Client: A tyrosine sits on a strand at the binding site of my target, a ferrous iron transporter FeoA-like domain-containing protein from Bacteroidota.

The target is: MLRLSELIQGQKGMIRKIEDGPFAVQLMEMGFIIDKPVQVDHIAPFGDPIAVQIAGYVLSIRKADAAHVWVEL

The starting minibinder is: MKKEDMKKILEAMNKIKKEGLDAEKIKEVIEILKKSGDNSKKIKMIIHHLEMVVEEDDIDVKYMIFDFAIDILEDMIAQ

Modelled complex:
Amino acid sequence: MLRLSELIQGQKGMIRKIEDGPFAVQLMEMGFIIDKPVQVDHIAPFGDPIAVQIAGYVLSIRKADAAHVWVEL
Amino acid sequence: MKKEDMKKILEAMNKIKKEGLDAEKIKEVIEILKKSGDNSKKIKMIIHHLEMVVEEDDIDVKYMIFDFAIDILEDMIAQ
């Protein structure tokens, strides 16, 4: 498994784990759910934030927050 | 939220974008959304993006993130 922060543009993964913490609640409320897909849509020029397709929308997230999400390609 | 209220918020956001993304006006929109009592995923995503814009230093990244918030609100109005 990879951290979501390790994916490059265009890569799609299935969410397998979200690490505990205050970020986990916010992410789950925005559609980060186990066994749901996420795809990296765009990475900003300096690598942060990243834009991901989740729950039918494009969502910007900081790499530090994305690092807590584990995906299986 | 009622479509009427969402359209008023969209108008305010388009004006803020035109005027250069003033942080205090963005914070006012965030407070309106939080006080609306709408806890839907889409409203939470919009608030998240607006908070990121306030904290972001890169003007081009600010506009990109702000546009993601507009896109979500426009989609909500279209449904």
């Amino acid at each position: 498994m990879l951290r979501l922060s390790e994916l490059i543009q265009g890569q799609k993964g299935m969410i397998r784990k979200i690490e505990d913490g205050p970020f986990a609640v916010q992410l789950m409320e925005m559609g980060f759910i186990i066994d749901k897909p996420v795809q990296v849509d765009h990475i900003a020029p300096f690598g942060d934030p990243i834009a991901v397709q989740i729950a039918g929308y494009v969502l910007s997230i900081r790499k530090a927050d994305a690092a807590h999400v584990w995906v299986e390609l | 939220m009622k479509k009427e209220d969402m359209k008023k918020i969209l108008e305010a956001m388009n004006k803020i974008k035109k005027e250069g993304l003033d942080a205090e006006k963005i914070k006012e929109v965030i407070e309106i959304l939080k006080k609306s009592g709408d806890n839907s995923k889409k409203i939470k995503m919009i608030i998240h993006h607006l908070e990121m814009v306030v904290e972001e230093d890169d003007i081009d990244v600010k506009y990109m993130i702000f546009d993601f918030a507009i896109d979500i609100l426009e989609d909500m109005i279209a449904q």

Consultant: That is target Y57, which binder helices 3 and 4 both contact. Every structure and binding outcome here is a prediction from a modelled interface, with nothing measured.

Client: The first candidate makes binder substitutions H48→R, E56→D and I72→Y. H48 hydrogen-bonds to target Q26 and the S60 backbone, E56 pairs with target R62, and I72 touches target Y57.

Consultant: Predicted affinity is far lower, so the start remains the running best. No reliable pose emerges to explain why.

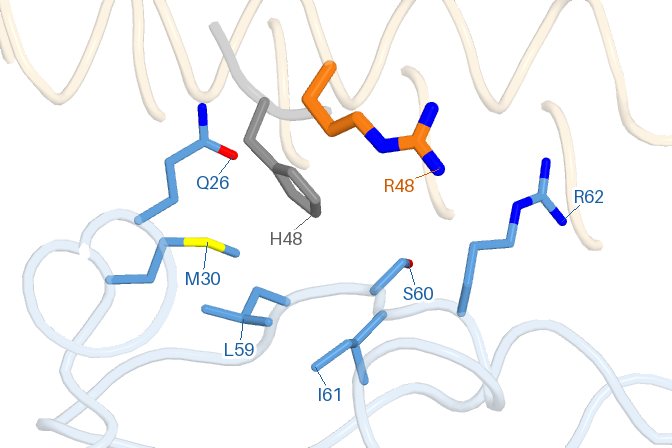
H48→R near target Q26 and S60, with the old side chain gray, the new orange and target residues blue. Here and below, any dashes link polar atoms that lie close in one sampled model; a bond that most other predictions lack is treated as absent in the text.

Client: What about M45→I, H49→L and I72→M? M45 and I72 touch target Y57, and H49 hydrogen-bonds to the target's S60 backbone.

Consultant: The modelled interaction gets much weaker. Placement is uncertain, but leucine's inability to make that bond may contribute.

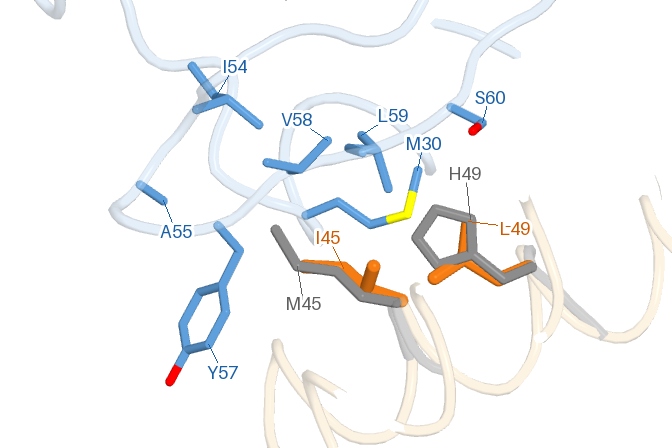
M45→I and H49→L near target M30, Y57 and S60.

Client: And M52→F with I65→E? M52 lies against target P49 and S60 to R62, while I65 grazes target P49 and S60.

Consultant: This is computed to be highly unfavorable, with no dependable pose. A rigid ring or a new charge may fit poorly beside the proline.

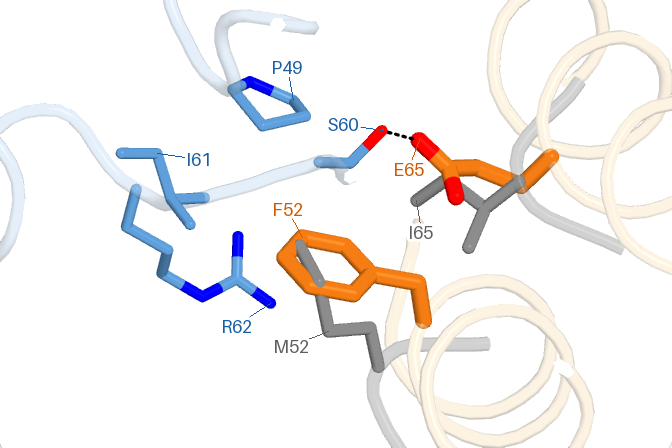
M52→F and I65→E near target P49 and S60.

Client: How about A12→L, K41→M and M64→F? A12 has no lasting contact, K41 touches target M30, G31 and A55, and M64 grazes target H42.

Consultant: Predicted affinity is higher, making this the running best. M41 meets target M30, A55 and Y57, F64 covers target H42 to A44, P49 and A51, and L12 stays uninvolved. Added nonpolar packing probably helps, though no substitution is isolated.

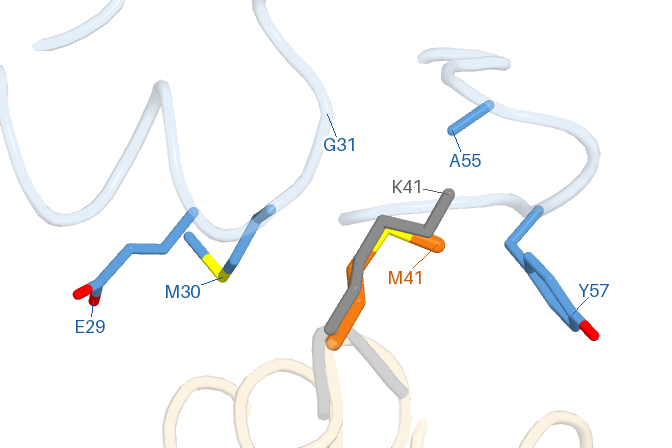
K41→M near target M30, A55 and Y57.

Client: What of H48→K and M52→V? H48 bonds to target Q26 and the S60 backbone, and M52 touches target P49 and S60 to R62.

Consultant: They are expected to reduce affinity sharply. No pose is trustworthy, but lysine may miss the bonding geometry, and valine may lack reach.

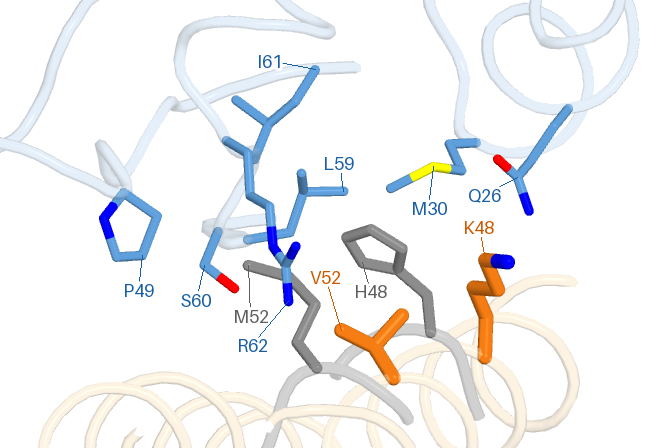
H48→K and M52→V near target Q26, P49 and S60.

Client: Consider M52→T, E56→W and F64→N. M52 and F64 both touch target P49, and E56 pairs with target R62.

Consultant: The modelled interaction gets far weaker. The binder sits differently, with W56 occupying F64's former patch, T52 bonding to target S60 and N64 touching target V58. Losing two hydrophobic side chains may drive the shift.

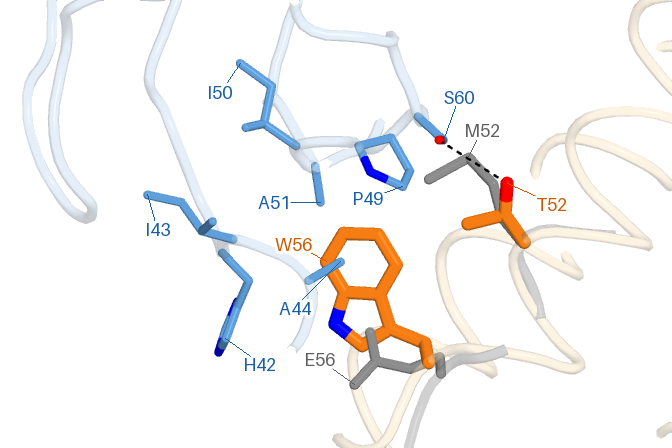
E56→W and M52→T near target H42, P49 and S60.

Client: And M52→Y, V61→D and F64→W? All three current residues touch target P49.

Consultant: Predicted affinity is lower. Y52 hydrogen-bonds to target R62 and D65 and W64 packs broadly, but D61 only skims the target, and H48 loses target Q26. Reduced packing around target P49 may outweigh the new bonds.

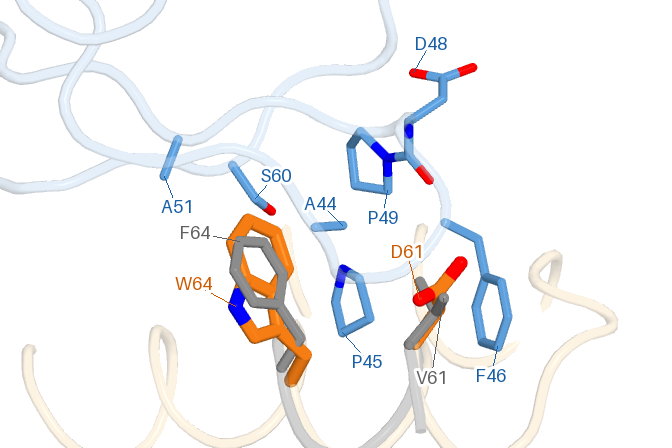
F64→W and V61→D near target P45, D48 and P49.

Client: What happens with K44→Y, H48→Y and F64→S? K44 forms a salt bridge with target E29, H48 bonds to the target's S60 backbone, and F64 covers the target's H42 patch.

Consultant: The set is computed to be very unfavorable, and no clear pose forms. Disturbing three contact points together may be too much.

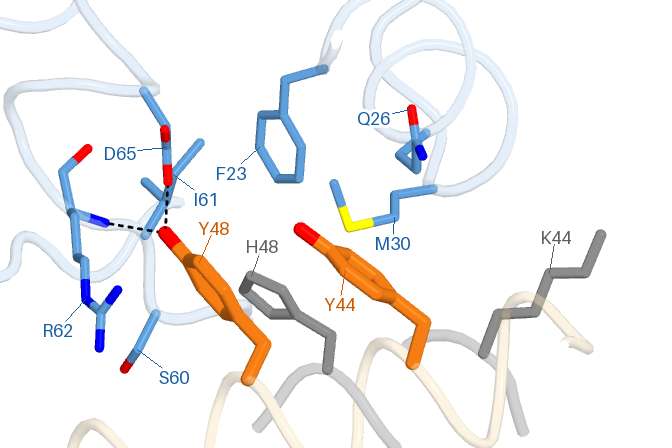
H48→Y and K44→Y near target F23, Q26 and M30.

Client: Take H49→V and V61→K. H49 bonds to the target's S60 backbone, and V61 touches target P49.

Consultant: Predicted affinity is much lower. The pose is unresolved, though valine's side chain cannot supply that hydrogen bond, which may matter.

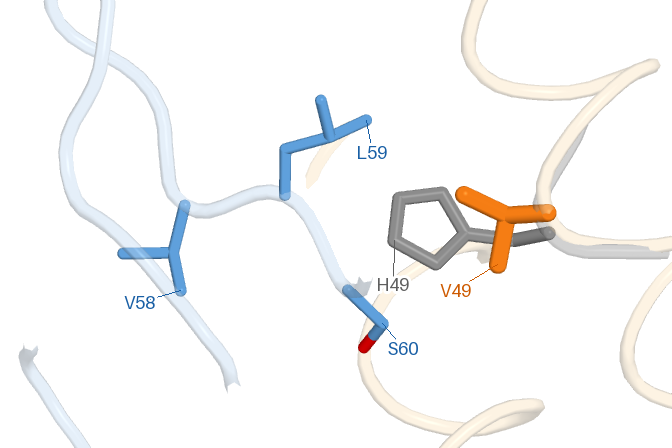
H49→V near target V58, L59 and S60.

Client: How do K42→E and F64→R fare? K42 hydrogen-bonds to target Y57, and F64's contacts include target I43, P49 and A51.

Consultant: The modelled interaction gets much weaker, without a credible pose. Arginine plausibly suits that largely nonpolar patch poorly, but the charge reversal could also contribute.

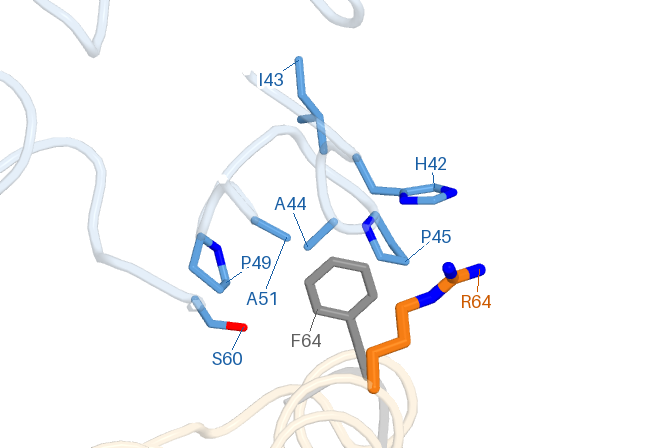
F64→R near target H42, P49 and A51.

Client: And K42→W, K44→S and F64→Y? The present residues contact target Y57, E29 and the H42 patch, respectively.

Consultant: These are expected to reduce affinity greatly. With no settled pose, contacts cannot explain it.

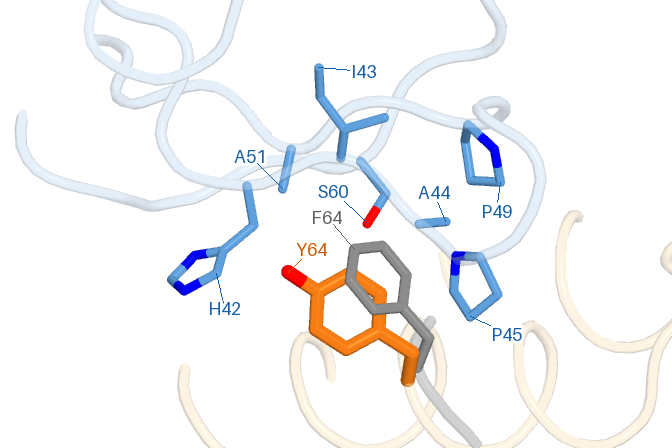
F64→Y near target H42, P49 and A51.

Client: What about M45→L, F68→G and D75→E? M45 touches target M30, Y57 and L59, F68 covers target A51 and V58, and D75 hydrogen-bonds to target Y57.

Consultant: Predicted affinity is far lower. L45 loses target L59, G68 makes no lasting contact, and E75 only brushes target G56 and Y57. Poorer coverage of the strand is a likely cause.

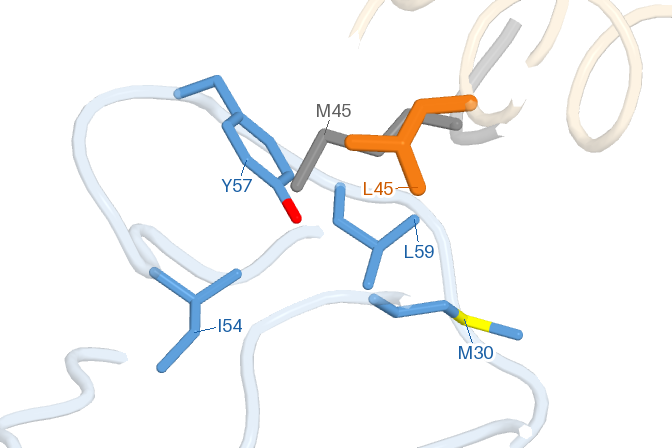
M45→L near target M30, Y57 and L59.

Client: Consider M41→H, M52→L and E56→W. M41 touches target M30, A55 and Y57, M52 spans target P49 and S60 to R62, and E56 pairs with target R62.

Consultant: The modelled interaction gets weaker. H41 loses target A55, and L52 loses target P49 and I61. W56 rests against target D48, P49 and R62, apparently without compensating.

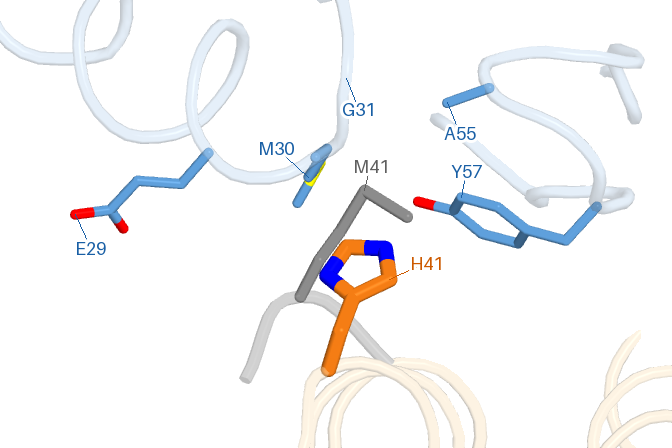
M41→H near target M30, A55 and Y57.

Client: And I9→T with D58→N? I9, in helix 1, has no lasting contact, and loop residue D58 grazes target F46.

Consultant: The pair is expected to enhance affinity and joins the running best. Neither position gains contacts, so the cause is unclear. Elsewhere, V61 and F64 reach target P45 and I72 meets target Y57, while H48 loses its bond to target Q26.

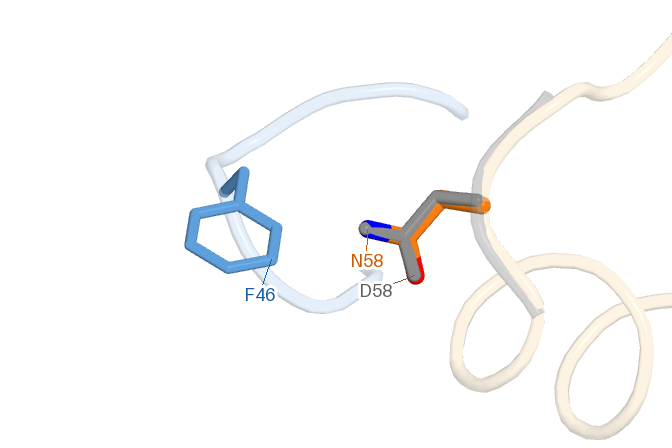
D58→N near target F46.

Client: What of K42→Q, H48→Q and H49→N? K42 touches target Y57, and both histidines touch target L59 and bond to the S60 backbone.

Consultant: The modelled interaction gets stronger, and all three carry forward. Q42 keeps target Y57, Q48 keeps the backbone bond, and N49 bonds to the backbones of both target V58 and S60. That extra bond may help, though the substitutions come together. Binder E55 also replaces E56 in pairing with target R62.

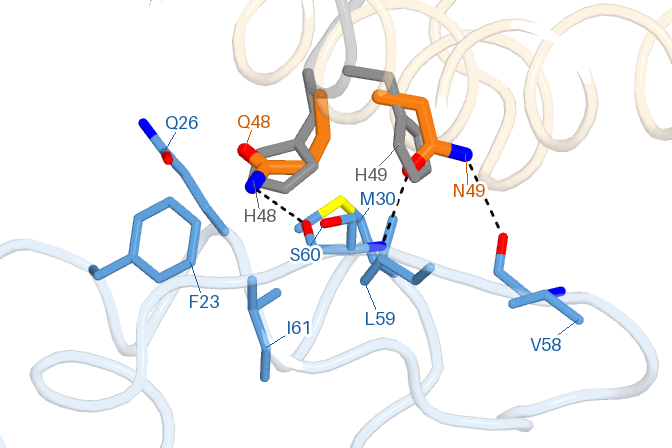
H48→Q and H49→N near target V58, L59 and S60.

Client: How about E55→W and D75→V? E55 makes that salt bridge, and D75 hydrogen-bonds to target Y57.

Consultant: This candidate is computed to be strongly unfavorable. W55 finds no stable partner, and V75 touches target Y57 without bonding. The lost polar interactions probably matter.

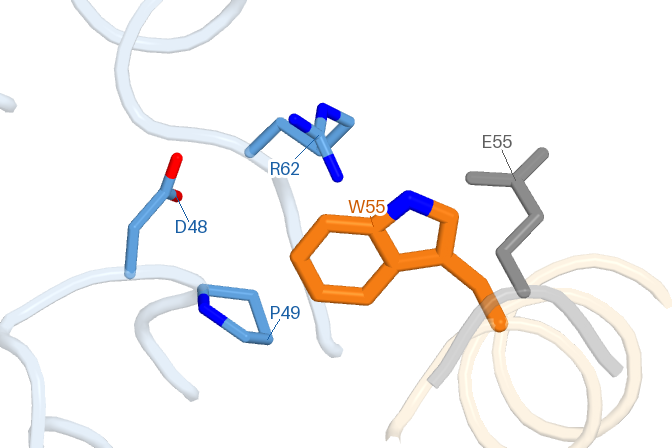
E55→W near target D48, P49 and R62.

Client: And K44→I, N49→H and F64→Y? K44 pairs with target E29, N49 bonds to the target's V58 and S60 backbone, and F64 now touches target H42.

Consultant: Predicted affinity is much lower. Y64 gains a hydrogen bond to target H42, but I44 loses the salt bridge, H49 the bond to target V58, and Q48 the bond to target S60. Those losses may dominate.

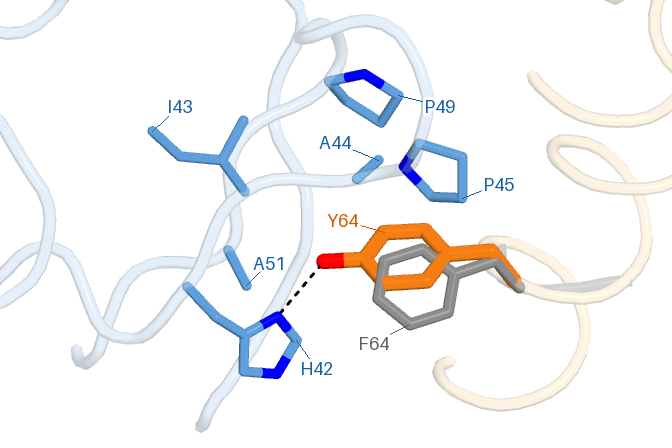
F64→Y near target H42, A44 and P45.

Client: What about M52→E with F64→Y? M52 touches target P49 and S60 to R62, and F64 touches target H42.

Consultant: The modelled interaction gets far weaker. The binder relocates, putting E52 against target Y57 and Y64 against target Q26 and M30. Charge at a packing position may disfavor the earlier arrangement, though tyrosine could share the blame.

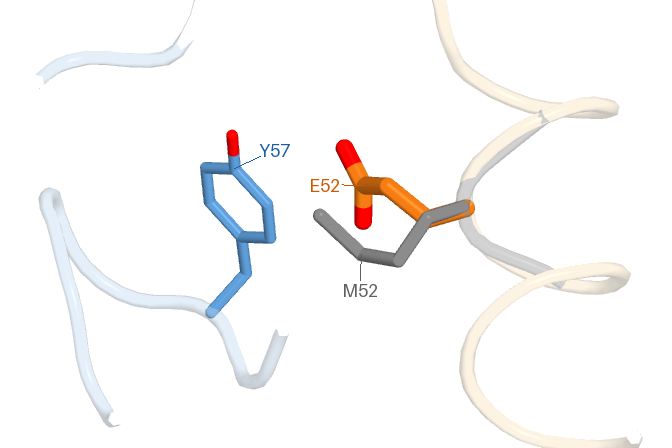
M52→E near target Y57.

Client: Which design is best overall?

Consultant: It carries I9→T, A12→L, K41→M, K42→Q, H48→Q, H49→N, D58→N and M64→F, and its predicted affinity is far higher than the start's, with a confidently modelled interface.

Its sequence is: MKKEDMKKTLELMNKIKKEGLDAEKIKEVIEILKKSGDNSMQIKMIIQNLEMVVEEDNIDVKYFIFDFAIDILEDMIAQ

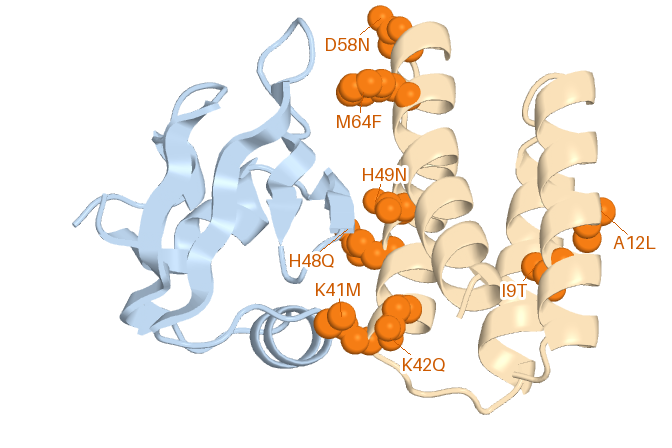
The final complex, with the target pale blue, the binder pale orange and side chains that differ from the start as orange spheres.

Client: What does this target want from a binder?

Consultant: The predictions favor nonpolar packing around hydrogen bonds to the target's V58 to S60 backbone, supplied here by amides at binder positions 48 and 49. Flexible methionines at binder 41 and 45 cover target M30 and Y57, and another at 52 spans target P49 and S60 to R62. Phenylalanines at binder 64 and 68 cover target H42, A51 and V58. Around these, binder K44 pairs with target E29, binder E55 with target R62, and binder D75 bonds to target Y57.

The predictions disfavor candidates that replace binder M52 or F64, put aliphatic residues at 49, put arginine, lysine or tyrosine at 48, or strip away those surrounding polar contacts. Because every candidate combines substitutions, each preference remains an inference.